# A minibinder on a CheY-like receiver domain

The binder covers a surface of the target, a CheY-like response regulator receiver domain protein, where two helices and their neighboring loops form a hydrophobic patch with a largely acidic rim. It is an 86-residue minibinder and meets this surface with its helices 2 and 3. All structures and outcomes here are computed; none is measured.

Target sequence: MGEPKKVFVFDDNTDILELCTIILEDAGYEVKTSSTSNQIVDQVMAYMPDVIFMDNWLPDVGGIDATRELKAHDELKRIPVIYFTANNDVKSLAAQAGADGYLSKPFDIQELENIIQRHL

Starting binder: MRELTEKEKIFLEYLEELEEYMERYPEYLGSRARYVRQAQKKRLKMLEAVERGEELSEKQESTLEATIAALGQLIEETREKIRKNQ

This is the structural model for those sequences.
Amino acid sequence: MGEPKKVFVFDDNTDILELCTIILEDAGYEVKTSSTSNQIVDQVMAYMPDVIFMDNWLPDVGGIDATRELKAHDELKRIPVIYFTANNDVKSLAAQAGADGYLSKPFDIQELENIIQRHL
Amino acid sequence: MRELTEKEKIFLEYLEELEEYMERYPEYLGSRARYVRQAQKKRLKMLEAVERGEELSEKQESTLEATIAALGQLIEETREKIRKNQ
């Protein structure tokens, strides 16, 4: 019996954060959410998630810069970052950020669960 | 008051079906009743915007699309359970 895997979701749309929380908790994950990437290293260090979802459009520090900051940090760079956005260029944006995977919005329950399993 | 968009109509239709399932087949929904309750909160805000003649913002549209997708999947799963247990 292992501890539940931890997921950290960054999105400034609180309704999306709430929906993701419901889906992921129902699937057995522990979930933390944040509407800002300010102090991203501090936030991630405090929780040490097993996987991160990063929206492209975050206030102040955008998702690309936030992801790059995490990947530049020796202790955090191995944590998978799944980039997710409504932008048609999600694959290109994820590559630009150095993310480990991507997910287009809108997504359903199965897509969210599948992408996490692919990266754990 | 503005007219409902097609997506708003779909959302309402899906939510009404799931509300019926929540009453008649609560054991098939189980913990997933949380999706229905979350959607009920979104319906309230959506209808307030419709009454004021306001269009949904980009964020609200994204939420609506994601919610429709989640409710649709839950509907499909619940219909299957009903069919298998008739």
């Amino acid at each position: 019996m292992g501890e539940p895997k931890k997921v950290f979701v960054f999105d400034d749309n609180t309704d999306i954060l709430e929906l993701c929380t419901i889906i992921l908790e129902d699937a057995g994950y522990e979930v933390k959410t944040s509407s800002t990437s300010n102090q991203i290293v501090d936030q991630v260090m405090a929780y040490m998630p097993d996987v991160i979802f990063m929206d492209n459009w975050l206030p102040d520090v955008g998702g690309i810069d936030a992801t790059r900051e995490l990947k530049a940090h020796d202790e955090l760079k191995r944590i998978p970052v799944i980039y997710f956005t409504a932008n048609n260029d999600v694959k290109s944006l994820a590559a630009q950020a150095g993310a480990d995977g991507y997910l287009s919005k809108p997504f359903d329950i199965q897509e969210l669960e599948n992408i996490i399993q692919r990266h754990l | 008051m503005r007219e409902l968009t097609e997506k708003e109509k779909i959302f309402l239709e899906y939510l009404e079906e799931l509300e019926e399932y929540m009453e008649r087949y609560p054991e098939y929904l189980g913990s997933r009743a949380r999706y229905v309750r979350q959607a009920q909160k979104k319906r309230l805000k959506m209808l307030e915007a419709v009454e004021r003649g306001e269009e949904l913002s980009e964020k609200q549209e994204s939420t609506l699309e994601a919610t429709i997708a989640a409710l649709g999947q839950l509907i499909e799963e619940t219909r299957e359970k009903i069919r298998k247990n008739q």

Each trial edits the incumbent, the best design so far, and is judged against it.

## 1. K59A

Binder K59, on helix 3, forms a salt bridge with target D12 and meets target N13 through packing and a backbone hydrogen bond. The predicted effect of K59A is unfavorable for binding. The variant cannot be placed reliably on the target, so its contacts are unknown. Alanine may remove an anchor on this polar loop.

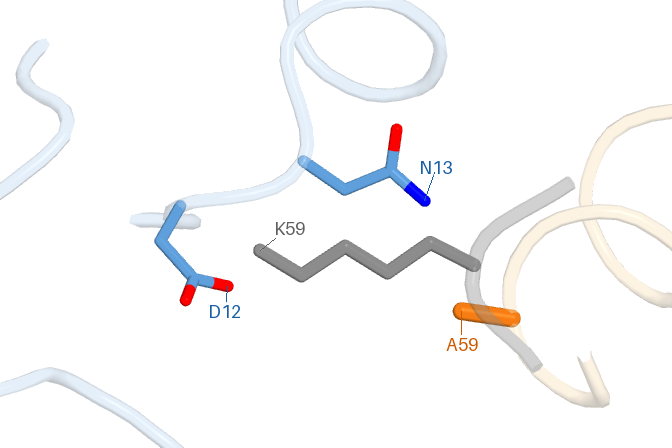
K59A beside target D12 and N13, with the old side chain gray, the new one orange and target residues blue. Each close-up shows one of several predicted models, with close polar atoms joined by dashes; only those that persist from model to model count as bonds in the text.

## 2. K59S

A short hydroxyl side chain replaces the same lysine opposite target D12 and N13. For the K59S variant, predicted binding deteriorates. Again no dependable arrangement emerges, suggesting that polarity without reach is insufficient here.

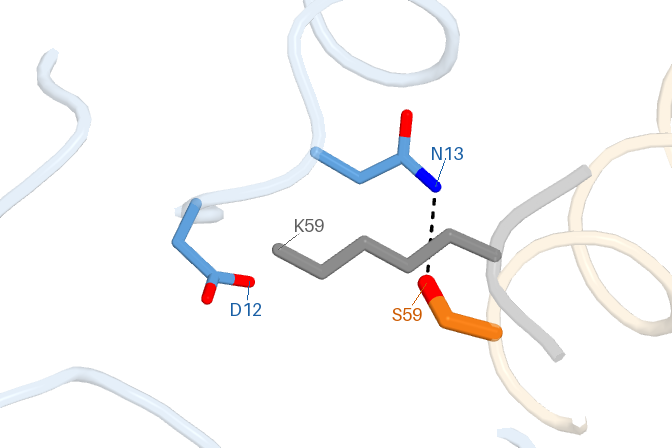
K59S beside target D12 and N13.

## 3. A66Y

Binder A66, on helix 3, only grazes target I16, L19, P106 and F107. A66Y is likely a wash, and alanine stays. Tyrosine rests against all of these and target K105, but the cost of accommodating its ring may cancel the added burial.

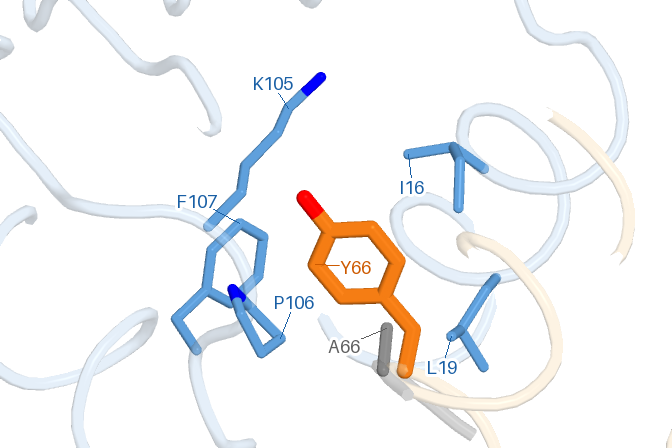
A66Y among target I16, L19, K105, P106 and F107.

## 4. S62E

Binder S62, on helix 3, makes marginal contact with target I16 and K105. The computed effect of S62E is strongly favorable for binding, and the variant becomes the incumbent. Glutamate forms a salt bridge with target K105, hydrogen-bonds to N13 and lies against I16, while binder T63 gains a hydrogen bond to target D15. These interactions apparently far outweigh repulsion from nearby target D11.

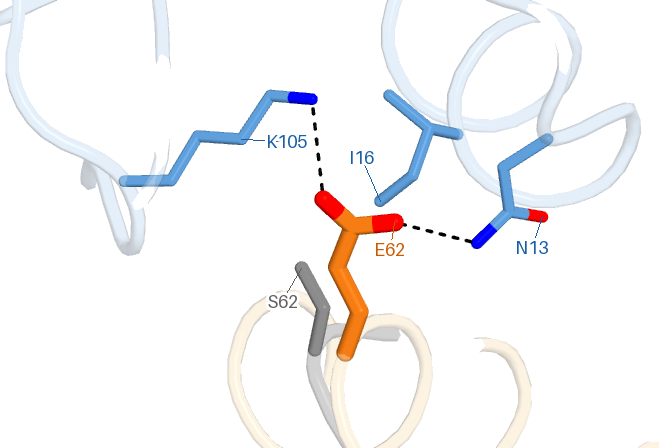
S62E with target N13, I16 and K105.

## 5. Q73D

Binder Q73, on helix 3, touches target I109 and hydrogen-bonds to the backbone of I109 and Q110. For Q73D, predicted binding persists about unchanged, so glutamine remains. Aspartate keeps both interactions with target I109, loses the bond to Q110 and meets the like-charged D108. The retained backbone bond may be enough.

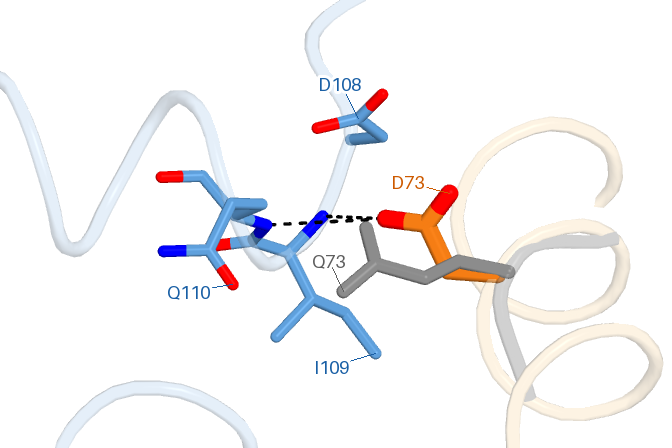
Q73D with target D108, I109 and Q110.

## 6. R34A

Binder R34, on helix 2, lies against target I22 and forms a salt bridge with E25. R34A likely makes little difference and is not kept. Alanine only brushes target I22, which suggests that the salt bridge contributes little, as is common for ion pairs exposed to water.

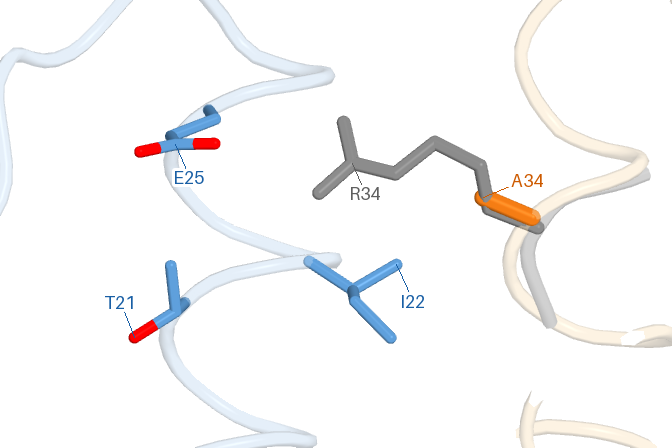
R34A near target T21, I22 and E25.

## 7. E65L

Binder E65, on helix 3, rests on target P106. The predicted effect of E65L is neutral for binding, and the incumbent stands. Leucine touches the same proline, a contact that the aliphatic part of either side chain can presumably supply.

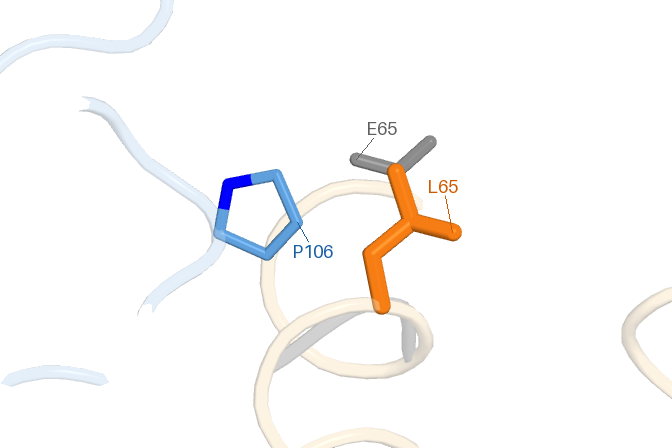
E65L beside target P106.

## 8. A66T

In the incumbent, binder A66 is just within reach of target I16, L19 and P106. For the A66T variant, modelled binding improves, and the edit is carried forward. Threonine settles against target I16, L19 and F107, probably filling space that alanine leaves empty while adding little bulk.

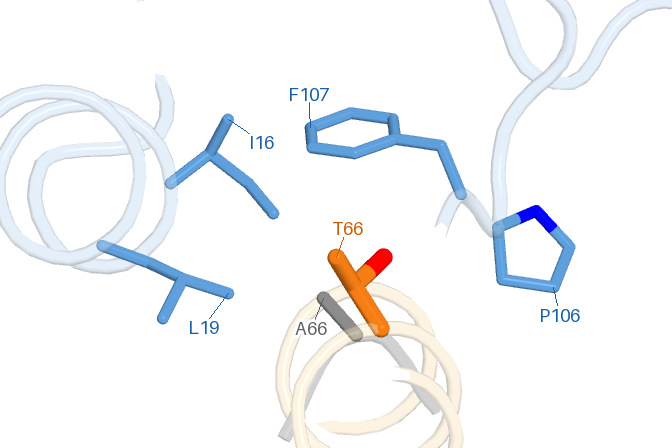
A66T among target I16, L19, P106 and F107.

## 9. T66M

Methionine replaces the binder threonine that contacts target I16, L19 and F107. T66M is likely an even trade, and threonine stays. The longer chain keeps these contacts and extends to target K105 and P106. The cost of ordering a flexible side chain may offset its wider reach.

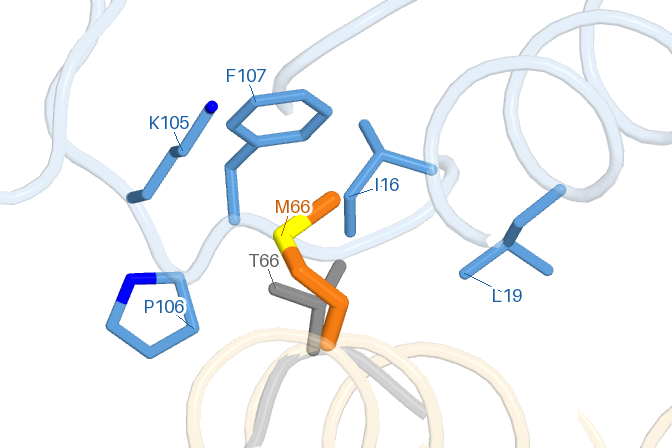
T66M among target I16, L19, K105, P106 and F107.

## 10. T66F

An aromatic ring now replaces binder T66 against target I16, L19 and F107. The computed effect of T66F is unfavorable for binding. Phenylalanine has the same partners, but binder K42 loses its salt bridge with target E18 and binder Q73 its packing against target Q110, while binder R32 gains packing against target D26. The rigid ring may shift the binder enough to disturb distant contacts.

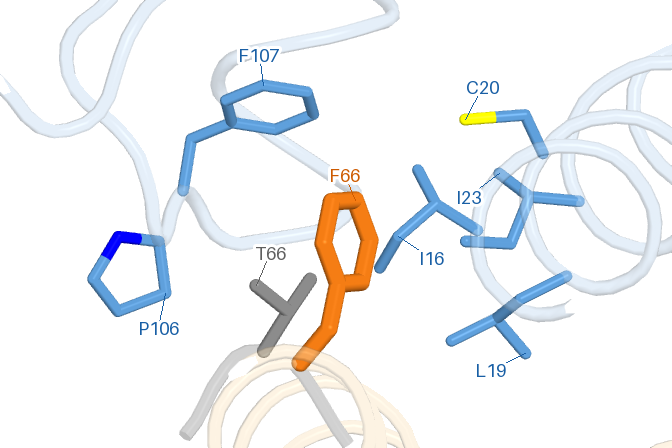
T66F among target I16, L19, C20, I23, P106 and F107.

## 11. R34H

Binder R34 still touches target I22 and pairs with E25. For the R34H variant, binding is predicted to weaken. Histidine contacts target I22 and D26 without the salt bridge, and binder Q38 loses contact with target E18. Since alanine is tolerated in trial 6, an awkward fit of the ring is a likelier cause than the missing charge.

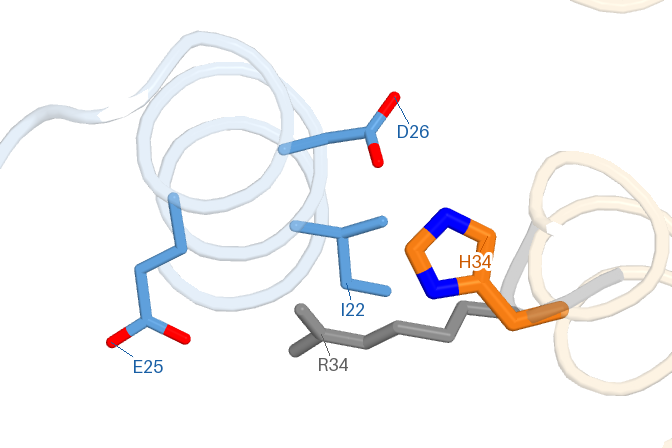
R34H near target I22, E25 and D26.

## 12. Q73E

Binder Q73 now lies against target D108, I109 and Q110, hydrogen-bonding to the backbone of I109 and Q110. Q73E is likely a wash and is not adopted. Glutamate preserves all these contacts while bringing negative charge near target D108. As with aspartate, backbone recognition seems to matter more than charge.

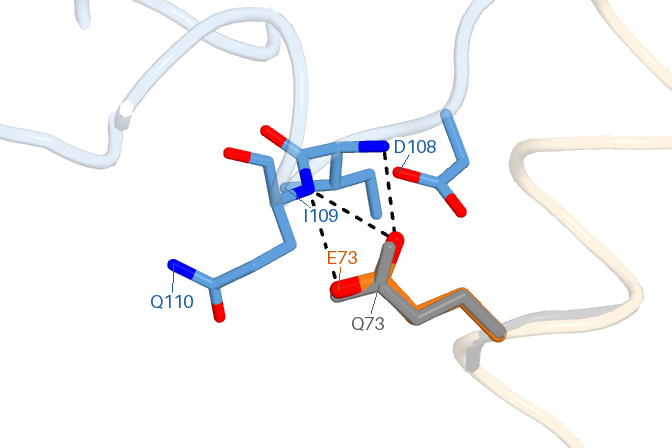
Q73E with target D108, I109 and Q110.

## 13. Y35L

Binder Y35, on helix 2, covers target I22, I23 and I109. The predicted effect of Y35L is favorable for binding, giving a new incumbent. Leucine keeps contact with target I22 and I109. Binder A70 no longer reaches target I109, but binder R32 now does and also forms a salt bridge with target E113. The smaller side chain may let helix 2 seat more comfortably.

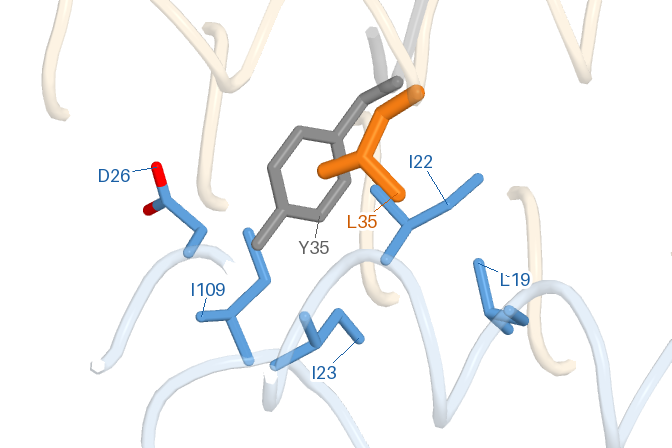
Y35L among target L19, I22, I23, D26 and I109.

## 14. Q38F

Binder Q38, on helix 2, hydrogen-bonds to the backbone of target D15 and touches E18, L19 and I22. For the Q38F variant, computed binding improves, and it takes over as incumbent. Phenylalanine gives up the hydrogen bond but lies across all these residues, and binder K41 gains a salt bridge with target E18. Binder R32 parts from target E113, and binder L35 from target I22 and I109. Burial of nonpolar surface on the target helix plausibly outweighs these losses.

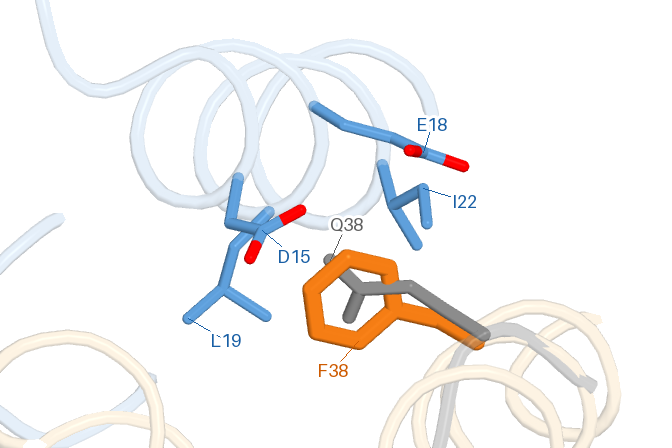
Q38F with target D15, E18, L19 and I22.

## 15. K59H

Binder K59 now touches target D12 and N13, with backbone hydrogen bonding to both and a salt bridge to D12. K59H likely changes little, so lysine stays. Histidine lacks the salt bridge but still contacts and hydrogen-bonds to both residues. Reach and hydrogen bonding may matter more than charge, although the alanine and serine trials use an earlier incumbent.

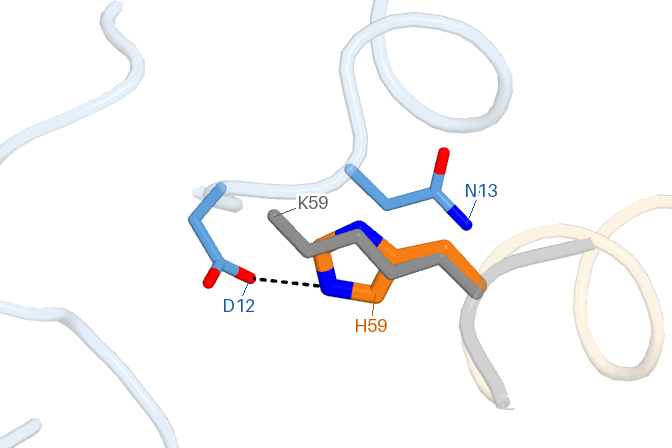
K59H beside target D12 and N13.

## 16. R32M

Binder R32, on helix 2, forms a salt bridge with target D26 and leans on I109. The expected effect of R32M is neutral for binding, and arginine is retained. Methionine rests against target I22 and D26, perhaps exchanging a peripheral ion pair for packing of similar worth.

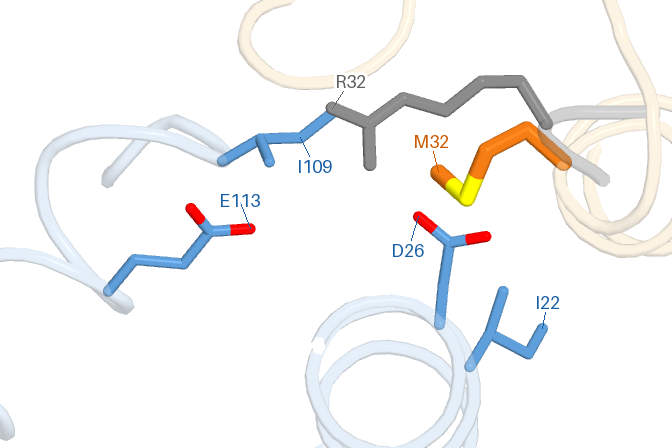
R32M near target I22, D26, I109 and E113.

## What the target wants from a binder

The best design is Y35L/Q38F/S62E/A66T. It is predicted to bind far better than the start, and its interface is modelled with confidence.

Final binder: MRELTEKEKIFLEYLEELEEYMERYPEYLGSRARLVRFAQKKRLKMLEAVERGEELSEKQEETLETTIAALGQLIEETREKIRKNQ

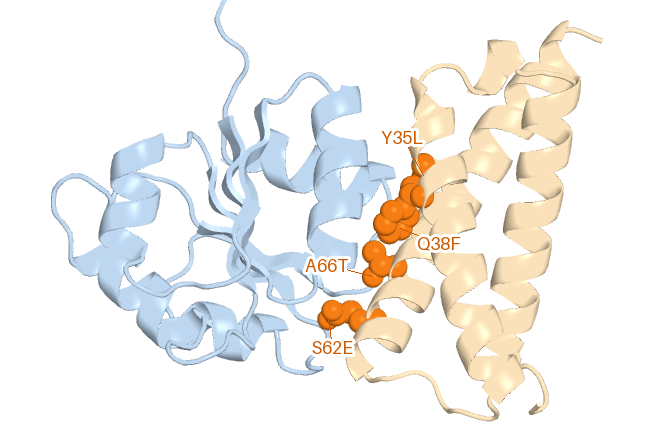
The final complex, with the target pale blue, the binder pale orange and side chains that differ from the start as orange spheres.

On binder helix 3, the predictions most strongly favor glutamate at 62, which reaches target K105 and N13. At 66 they favor threonine against target I16, L19 and F107, with methionine about equal. Binder position 59 is best served by a polar side chain long enough to engage target D12 and N13, such as lysine or histidine.

On binder helix 2, they favor phenylalanine at 38, over target L19 and I22. They also prefer leucine to tyrosine at 35, although that leucine no longer packs against the target in the final model. Binder positions 32, 65 and 73 tolerate the replacements tried, with every variant at 73 keeping a hydrogen bond to the target backbone.

The predictions argue against alanine or serine at binder position 59, phenylalanine in place of threonine at 66, and histidine at 34. They also caution against choosing a side chain merely because it touches more of the target.